# Side-chain changes in a minibinder against a helix-turn-helix protein

The target was a sigma factor-like helix-turn-helix DNA-binding protein from Candidatus Binatus sp.

Target sequence: MKRQLNARKSTLPDVNHREDEARQLLAALPSQEQRIVRMRFGIDSEDYAVKEVARVLGISEAEVRTVEDKFLGRFRQTGPT

Starting binder sequence: SMELTEEDERVLERMAEILGKAAGKESPENVRRILEKLKKVARSLSPGDFYLFVRYFQTQAKSKEGPREFLEKVEEMAQ

Here is the predicted structure of the unmutated complex.
Amino acid sequence: MKRQLNARKSTLPDVNHREDEARQLLAALPSQEQRIVRMRFGIDSEDYAVKEVARVLGISEAEVRTVEDKFLGRFRQTGPT
Amino acid sequence: SMELTEEDERVLERMAEILGKAAGKESPENVRRILEKLKKVARSLSPGDFYLFVRYFQTQAKSKEGPREFLEKVEEMAQ
């Protein structure tokens, strides 16, 4: 039987040489935004669902989503070209 | 923009398969379309942002609704 390794979703090919660059990007954020993103993205932290981040930090789920969506803006293509 | 390595492409291929399954779009053609959108986004990212993009997917993949939500965001990002 062919064994598939798809169950190891957290074990993607090695990109850890980029981890320090990612940490530098996060370090530029305001303190609370950095905490939210670290928890949502699992950076030097367990990854938490939106409601768990909200509960731990004592803020609304809407606030968590607002910060996350703002941060995700960095992945957008810029301009209409 | 970023040149994708073979390892980067394998990561994106696995993501596209998972996203296609979650969206009920498992045909090879649908998975390929998802992959091309992932590549479009990934090529525009810095290496640090590529790492964050993949980590975000991993977090989303742990919930029932997360993969579909991630795919919706990728659709917006790739425009």
């Amino acid at each position: 039987m062919k064994r598939q390794l798809n169950a190891r979703k957290s074990t993607l090919p090695d990109v850890n040489h980029r981890e320090d660059e990612a940490r530098q990007l996060l370090a530029a954020l305001p303190s609370q935004e950095q905490r939210i993103v670290r928890m949502r993205f699992g950076i030097d932290s367990e990854d938490y669902a939106v409601k768990e981040v909200a509960r731990v930090l004592g803020i609304s789920e809407a606030e968590v989503r607002t910060v996350e969506d703002k941060f995700l803006g960095r992945f957008r293509q810029t301009g209409p070209t | 923009s970023m040149e994708l390595t073979e390892e980067d492409e394998r990561v994106l291929e696995r993501m596209a398969e998972i996203l296609g399954k979650a969206a009920g779009k498992e045909s090879p053609e649908n998975v390929r379309r998802i992959l091309e959108k992932l590549k479009k986004v990934a090529r525009s990212l810095s290496p640090g942002d590529f790492y964050l993009f993949v980590r975000y997917f991993q977090t989303q993949a742990k919930s029932k609704e997360g993969p579909r939500e991630f795919l919706e965001k990728v659709e917006e990002m790739a425009q």

All structures and binding effects described here were computed rather than measured.

1. The first design put arginine in place of binder Gln58, which grazed target Leu12. The binder was predicted to bind about as readily as before. Arg58 only brushed target Pro13, so the position probably lay too near the edge to contribute much. The starting sequence remained the incumbent, the best design so far.

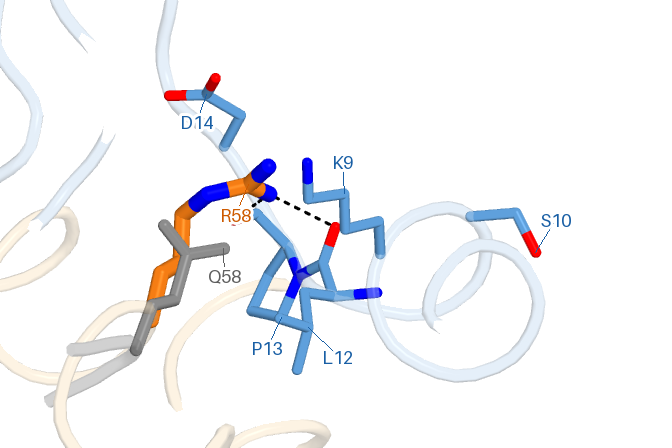
Arginine (orange) in place of binder Gln58 (gray), with target residues including Leu12 and Pro13 in blue. Dashes in these pictures mark polar contacts in a single prediction; the text goes by what most predictions agree on, which may be fewer bonds.

2. Isoleucine went in place of Val41, which sat in the binder's second helix in marginal contact with target Phe75 and Gln77. Predicted binding improved, and this design became the incumbent. Ile41 made only faint contact with Phe75, while binder Tyr51 left target Ile43 and binder Thr59 lost its hydrogen bond to the backbone of target Arg40. These contacts did not explain the gain.

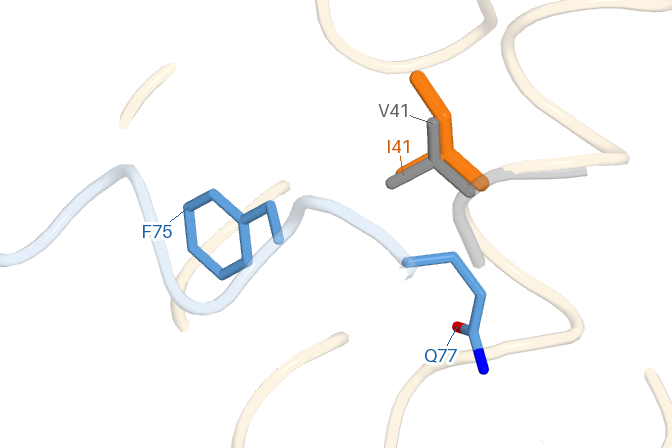
Isoleucine in place of Val41, with target Phe75 and Gln77.

3. Histidine was tried in place of Tyr56, a residue of the binder's third helix that lay against target Phe41, Glu68 and Leu72 and hydrogen-bonded to Glu68. Modelled binding was severely impaired, and the change was dropped. His56 kept Phe41 and Leu72 but lost Glu68, and the backbone hydrogen bond from binder Gly48 to target Glu21 disappeared. The shorter side chain probably could not reach as far as the tyrosine hydroxyl, and new contacts near the binder's N-terminus did not compensate.

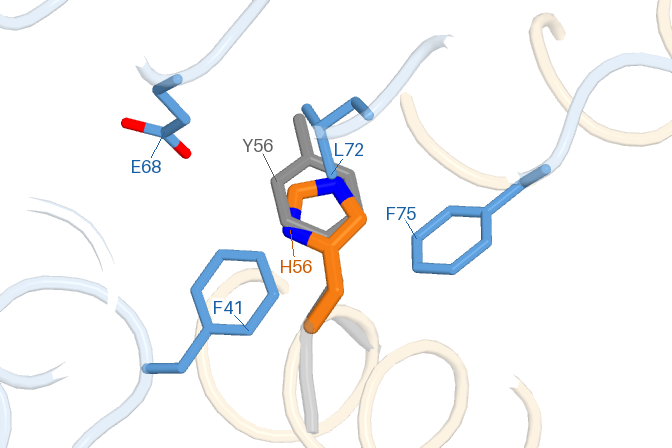
Histidine in place of Tyr56, the old binder overlaid on the new pose, with target Phe41, Glu68, Leu72 and Phe75.

4. This design put asparagine in place of binder Asp49 and proline in place of Glu76, residues that formed salt bridges with target Arg74 and Arg76, respectively. The pair made the binder less sticky in the prediction and was discarded. Asn49 rested against target Arg74 and Phe75 without a salt bridge, and Pro76 had no stable contact. Lost charge pairing, or strain from proline in the fourth helix, could have been responsible.

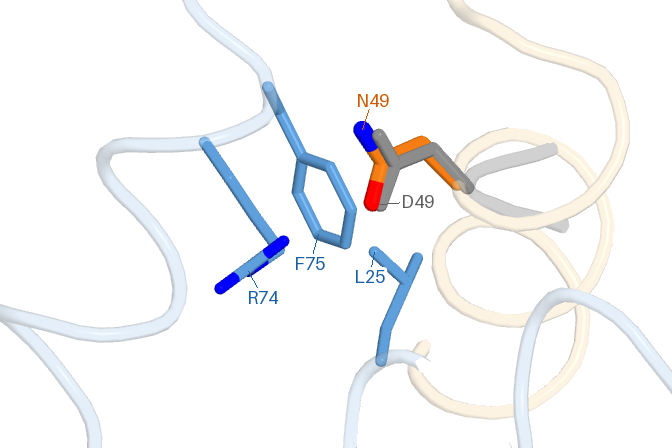
Asparagine in place of Asp49, with target Leu25, Arg74 and Phe75.

5. Glutamate went in place of binder Arg14, which had no lasting target contact, and tryptophan in place of Met77, which lay against target Phe75 and Arg76. Incorporating both raised predicted affinity, giving a new incumbent. Glu14 touched target Leu5. Trp77 covered target Leu72, Phe75 and Arg76 and made a main-chain hydrogen bond with target Gln77, which binder Lys40 now also touched. The broad indole ring plausibly suited this largely hydrophobic patch, although the two changes were not separated.

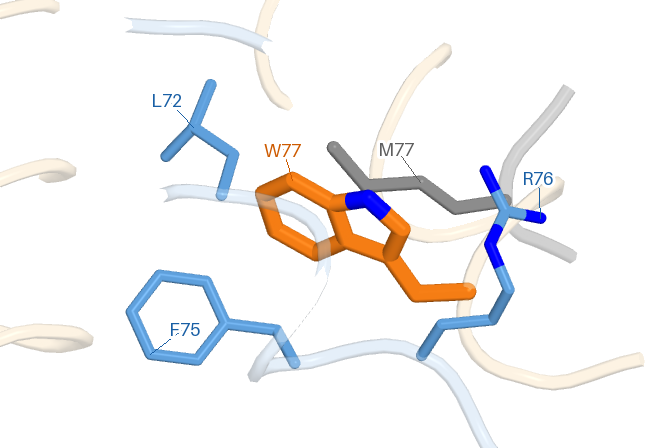
Tryptophan in place of Met77, with target Leu72, Phe75 and Arg76.

6. Glutamate was then put in place of Trp77, the binder's fourth-helix contact with target Leu72, Phe75, Arg76 and Gln77. The binder was predicted to bind far less readily, so tryptophan stayed. Glu77 held no stable contact, and binder Ser44 lost its hydrogen bond to target Gln77. A carboxylate was probably a poor match for leucine and phenylalanine. This marked the position as sensitive without isolating any advantage of tryptophan over methionine.

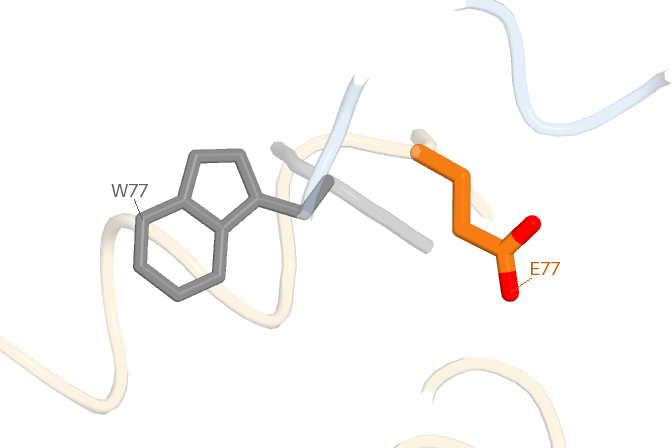
Glutamate in place of Trp77, the old binder overlaid on the new pose.

7. The next design had tyrosine in place of binder Asp8, which formed a salt bridge with target Arg18, and arginine in place of binder Pro47, which rested on target Arg18 and Glu21. With these introduced, computed binding declined, and the incumbent stood. Tyr8 touched target Pro13 and hydrogen-bonded to Arg18, while Arg47 only skimmed target His17, Arg18 and Glu21. Removing a negative charge and adding a positive one near Arg18 may have outweighed the added packing.

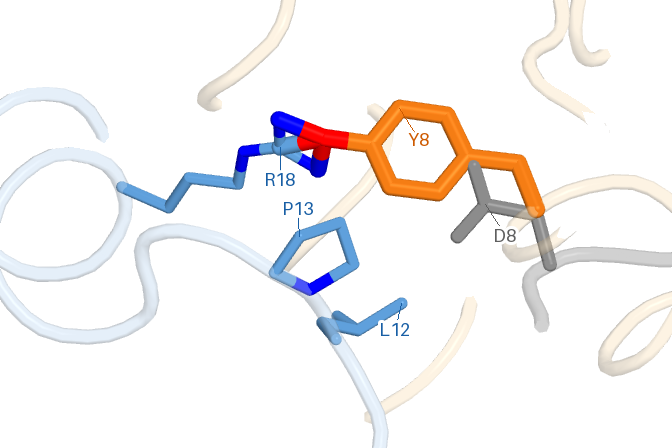
Tyrosine in place of Asp8, with target Leu12, Pro13 and Arg18.

8. Isoleucine went in place of binder Val11, which touched target Leu5, and valine returned in place of Ile41, which grazed target Phe75 and Gln77. Predicted binding was essentially preserved, and the incumbent was kept. Ile11 found no stable partner, binder Glu14 also left Leu5, and Val41 brushed Phe75. The Leu5 contacts appeared dispensable. Nothing in the contacts explained why undoing the change of design 2 cost so little here.

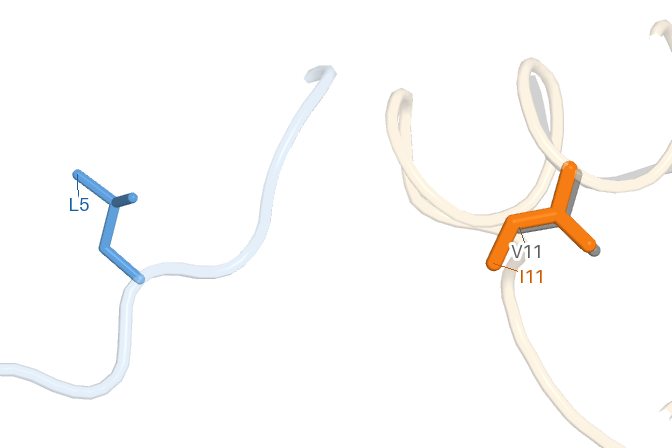
Isoleucine in place of Val11, with target Leu5.

9. Methionine was put in place of binder Lys40, which touched target Gln77, and isoleucine in place of Leu52, which sat among target Ala22, Phe41, Ile43 and Phe71. Together they weakened modelled binding, and neither was retained. Met40 kept Gln77, and Ile52 added target Leu25 and Leu26, but binder Gly48 lost its hydrogen bond to target Glu21. A side chain branched close to the backbone may have seated the third helix less well, though Met40 could have shared the blame.

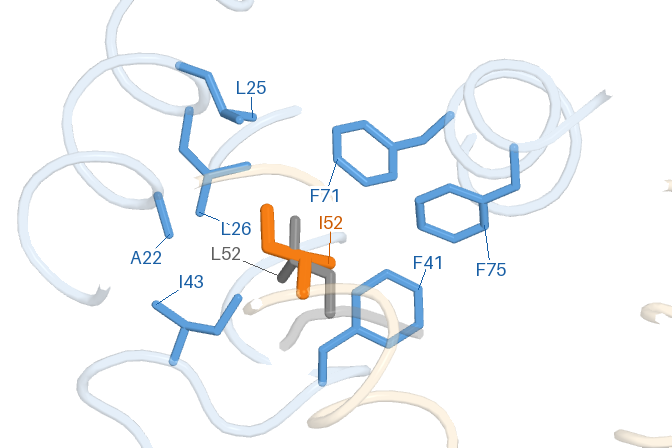
Isoleucine in place of Leu52, with target residues including Ala22, Leu25, Leu26, Phe41, Ile43 and Phe71.

10. This design carried lysine in place of binder Val11, a contact of target Leu5, and arginine in place of Lys62, the salt-bridge partner of target Asp47. Incorporating them left predicted affinity about the same, and the incumbent stayed. Lys11 made no lasting contact, while Arg62 maintained the salt bridge. Either positive side chain seemed able to serve Asp47.

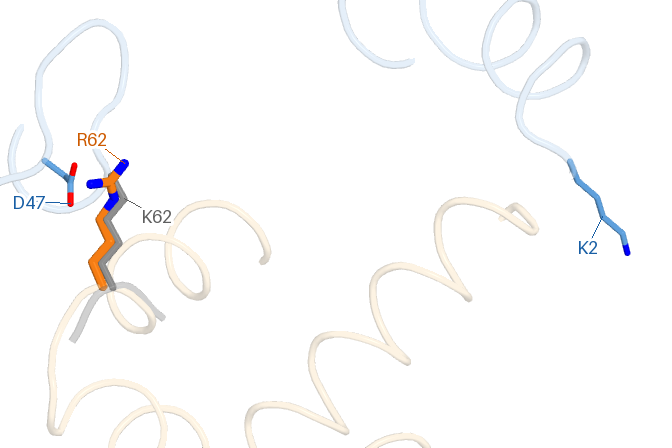
Arginine in place of Lys62, with target Lys2 and Asp47.

11. In the binder's first helix, leucine went in place of Val11 and serine in place of Glu14, both of which had touched target Leu5. The binder was expected to bind much as before, and the changes were not carried forward. Neither new residue held on to the target, again suggesting that Leu5 added little.

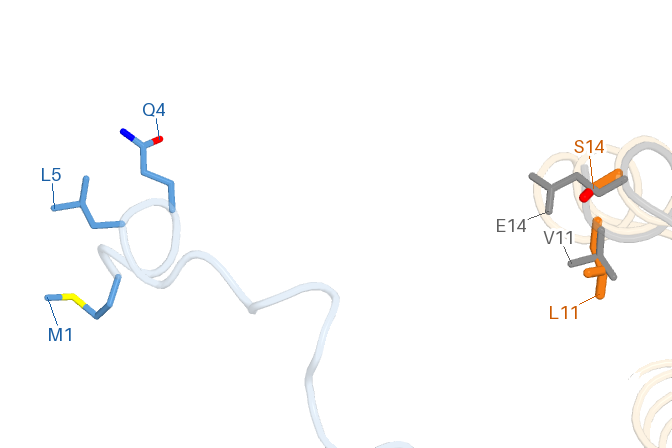
Leucine in place of Val11 and serine in place of Glu14, with target Met1, Gln4 and Leu5.

12. Tyrosine was tried in place of binder Leu52, together with lysine in place of Arg55. The leucine lay among target Ala22, Phe41, Ile43 and Phe71, and the arginine touched Ile43 and hydrogen-bonded to the backbone of target Gly42. Predicted binding declined, leaving the incumbent unchanged. Tyr52 kept the leucine's neighbours and hydrogen-bonded to the Ala22 backbone, but Lys55 touched only target Val15. The pose shifted, and hydrogen bonds to target Glu21 and Glu68 were lost. Crowding by the ring, loss of the arginine's hold, or both may have displaced the binder.

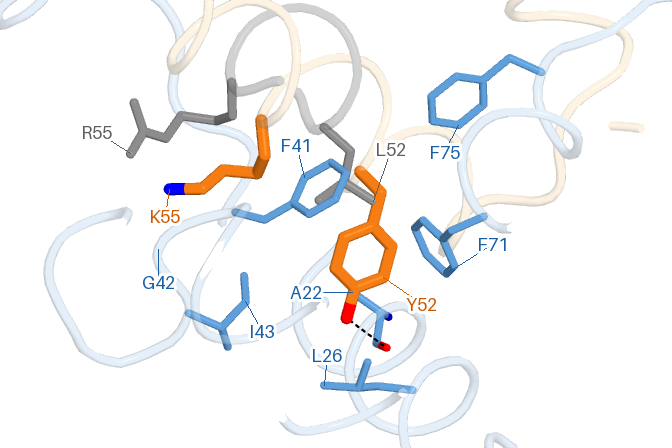
Tyrosine in place of Leu52 and lysine in place of Arg55, with target residues including Ala22, Phe41, Gly42 and Ile43.

13. Proline in place of binder Arg55, the partner of target Gly42 and Ile43, was the sole change in this design. Modelled binding was impaired, and arginine was kept. Pro55 still touched Ile43 but made no hydrogen bond to Gly42. That loss was a likely cause, and proline may also have distorted the third helix.

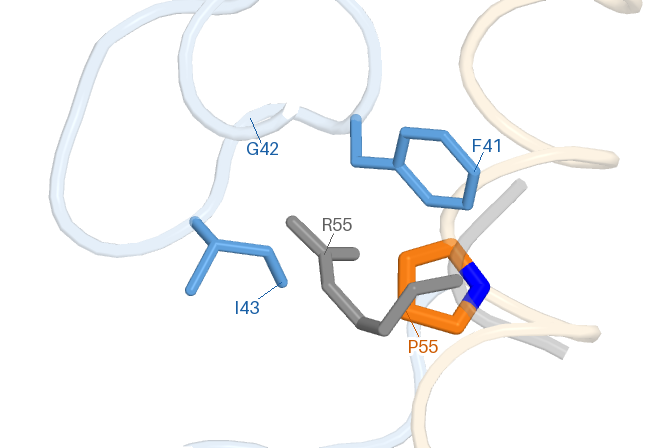
Proline in place of Arg55, with target Phe41, Gly42 and Ile43.

14. Glutamate went in place of binder Arg55, beside target Gly42 and Ile43, and arginine in place of Ala78, which scarcely reached target Gln77. The pair made the binder far less sticky in the prediction and was rejected. Glu55 kept Ile43 and formed a salt bridge with target Arg3, but the Gly42 bond was gone. Arg78 only grazed Gln77, while binder Glu76 lost its salt bridge and Trp77 its main-chain hydrogen bond. Disruption at both sites may have contributed.

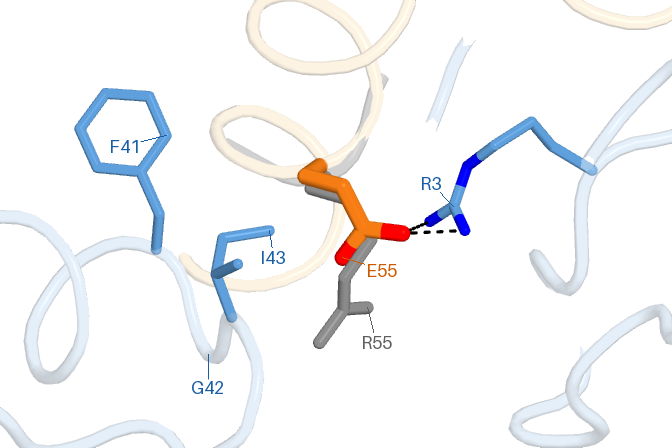
Glutamate in place of Arg55, with target Arg3, Phe41, Gly42 and Ile43.

15. Aspartate was put in place of Gln79, the binder's C-terminal residue, which lightly touched target Gln77. Incorporating it did not appreciably alter predicted affinity, and the incumbent remained. Asp79 made the same faint contact, probably too peripheral for its charge to matter.

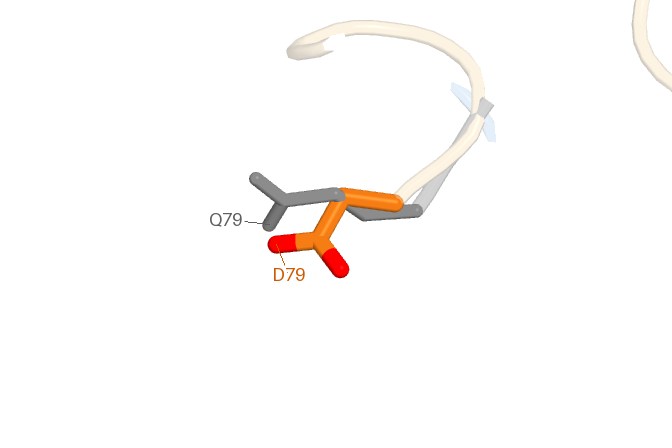
Aspartate in place of binder Gln79.

16. This design combined glutamate in place of binder Lys40, which lay against target Gln77, with arginine in place of Lys62, which paired with target Asp47. The binder was predicted to bind about as before, and neither change was adopted. Arg62 again kept the salt bridge. Glu40 gained a backbone hydrogen bond to Gln77 as binder Ser44 lost its bond to that residue, possibly an even exchange.

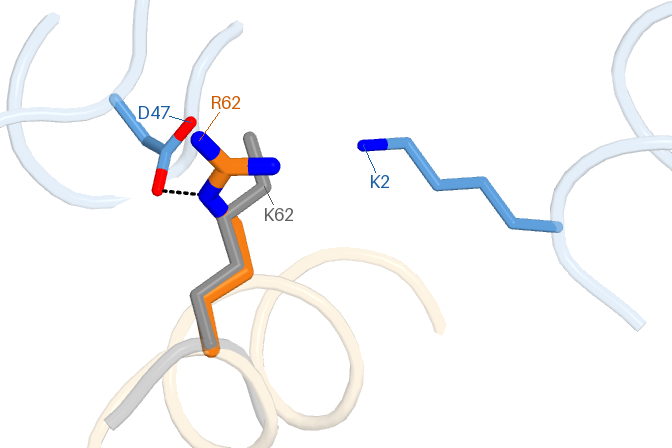
Arginine in place of Lys62, with target Lys2 and Asp47.

17. Serine went in place of binder Glu76, which lay against target Arg76 and formed a salt bridge with it. Computed binding held steady, and the incumbent was retained. Ser76 hydrogen-bonded to Arg76, so a neutral polar group apparently sufficed. In hindsight, the decline in design 4 more likely arose from proline or Asn49 than from losing this charge.

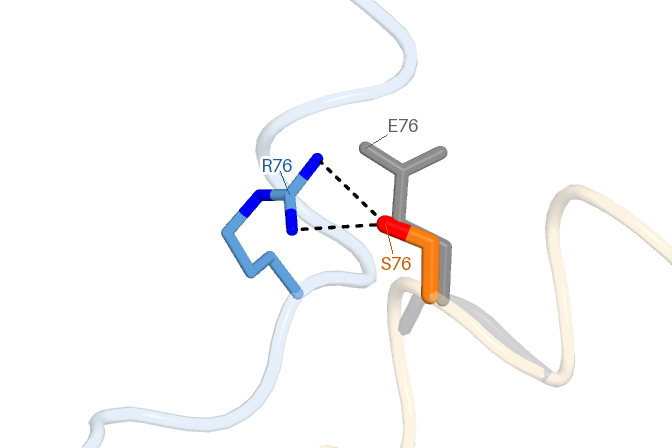
Serine in place of Glu76, with target Arg76.

The best overall was design 5, with glutamate in place of Arg14, isoleucine in place of Val41 and tryptophan in place of Met77. It was predicted to bind far better than the starting binder, and its interface was modelled with confidence.

Final binder sequence: SMELTEEDERVLEEMAEILGKAAGKESPENVRRILEKLKKIARSLSPGDFYLFVRYFQTQAKSKEGPREFLEKVEEWAQ

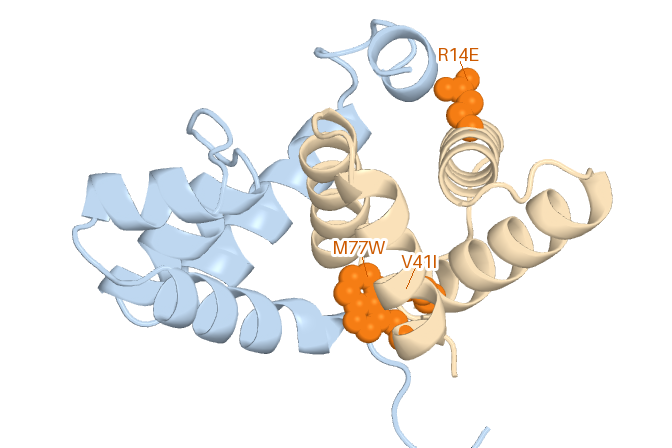
The final complex, with the target pale blue, the binder pale orange and the side chains that differ from the start as orange spheres.

The predictions favored an interface carried by the binder's third and fourth helices. In the third, they preferred leucine at 52 for the hydrophobic patch of target Ala22, Phe41, Ile43 and Phe71, arginine at 55 for the backbone of target Gly42, and tyrosine at 56 to reach target Glu68. In the fourth, they favored a large hydrophobic residue at 77, with tryptophan spanning target Leu72, Phe75 and Arg76. Isoleucine at binder position 41 helped when introduced alone, for no evident reason.

Around this core, the favored designs kept Asp8 and Asp49 opposite target Arg18 and Arg74, although each was changed only alongside another residue. Lysine or arginine at 62 suited target Asp47, and glutamate or serine at 76 suited target Arg76. Binder positions 11, 14, 58 and 79 appeared tolerant. The predictions argued against histidine at 56, glutamate at 77 and proline within the contacting helices and, less directly, against glutamate at 55 and isoleucine or tyrosine at 52. Added contacts did not improve predicted binding when the core's hydrogen bonds to target Glu21, Gly42 or Glu68 were lost.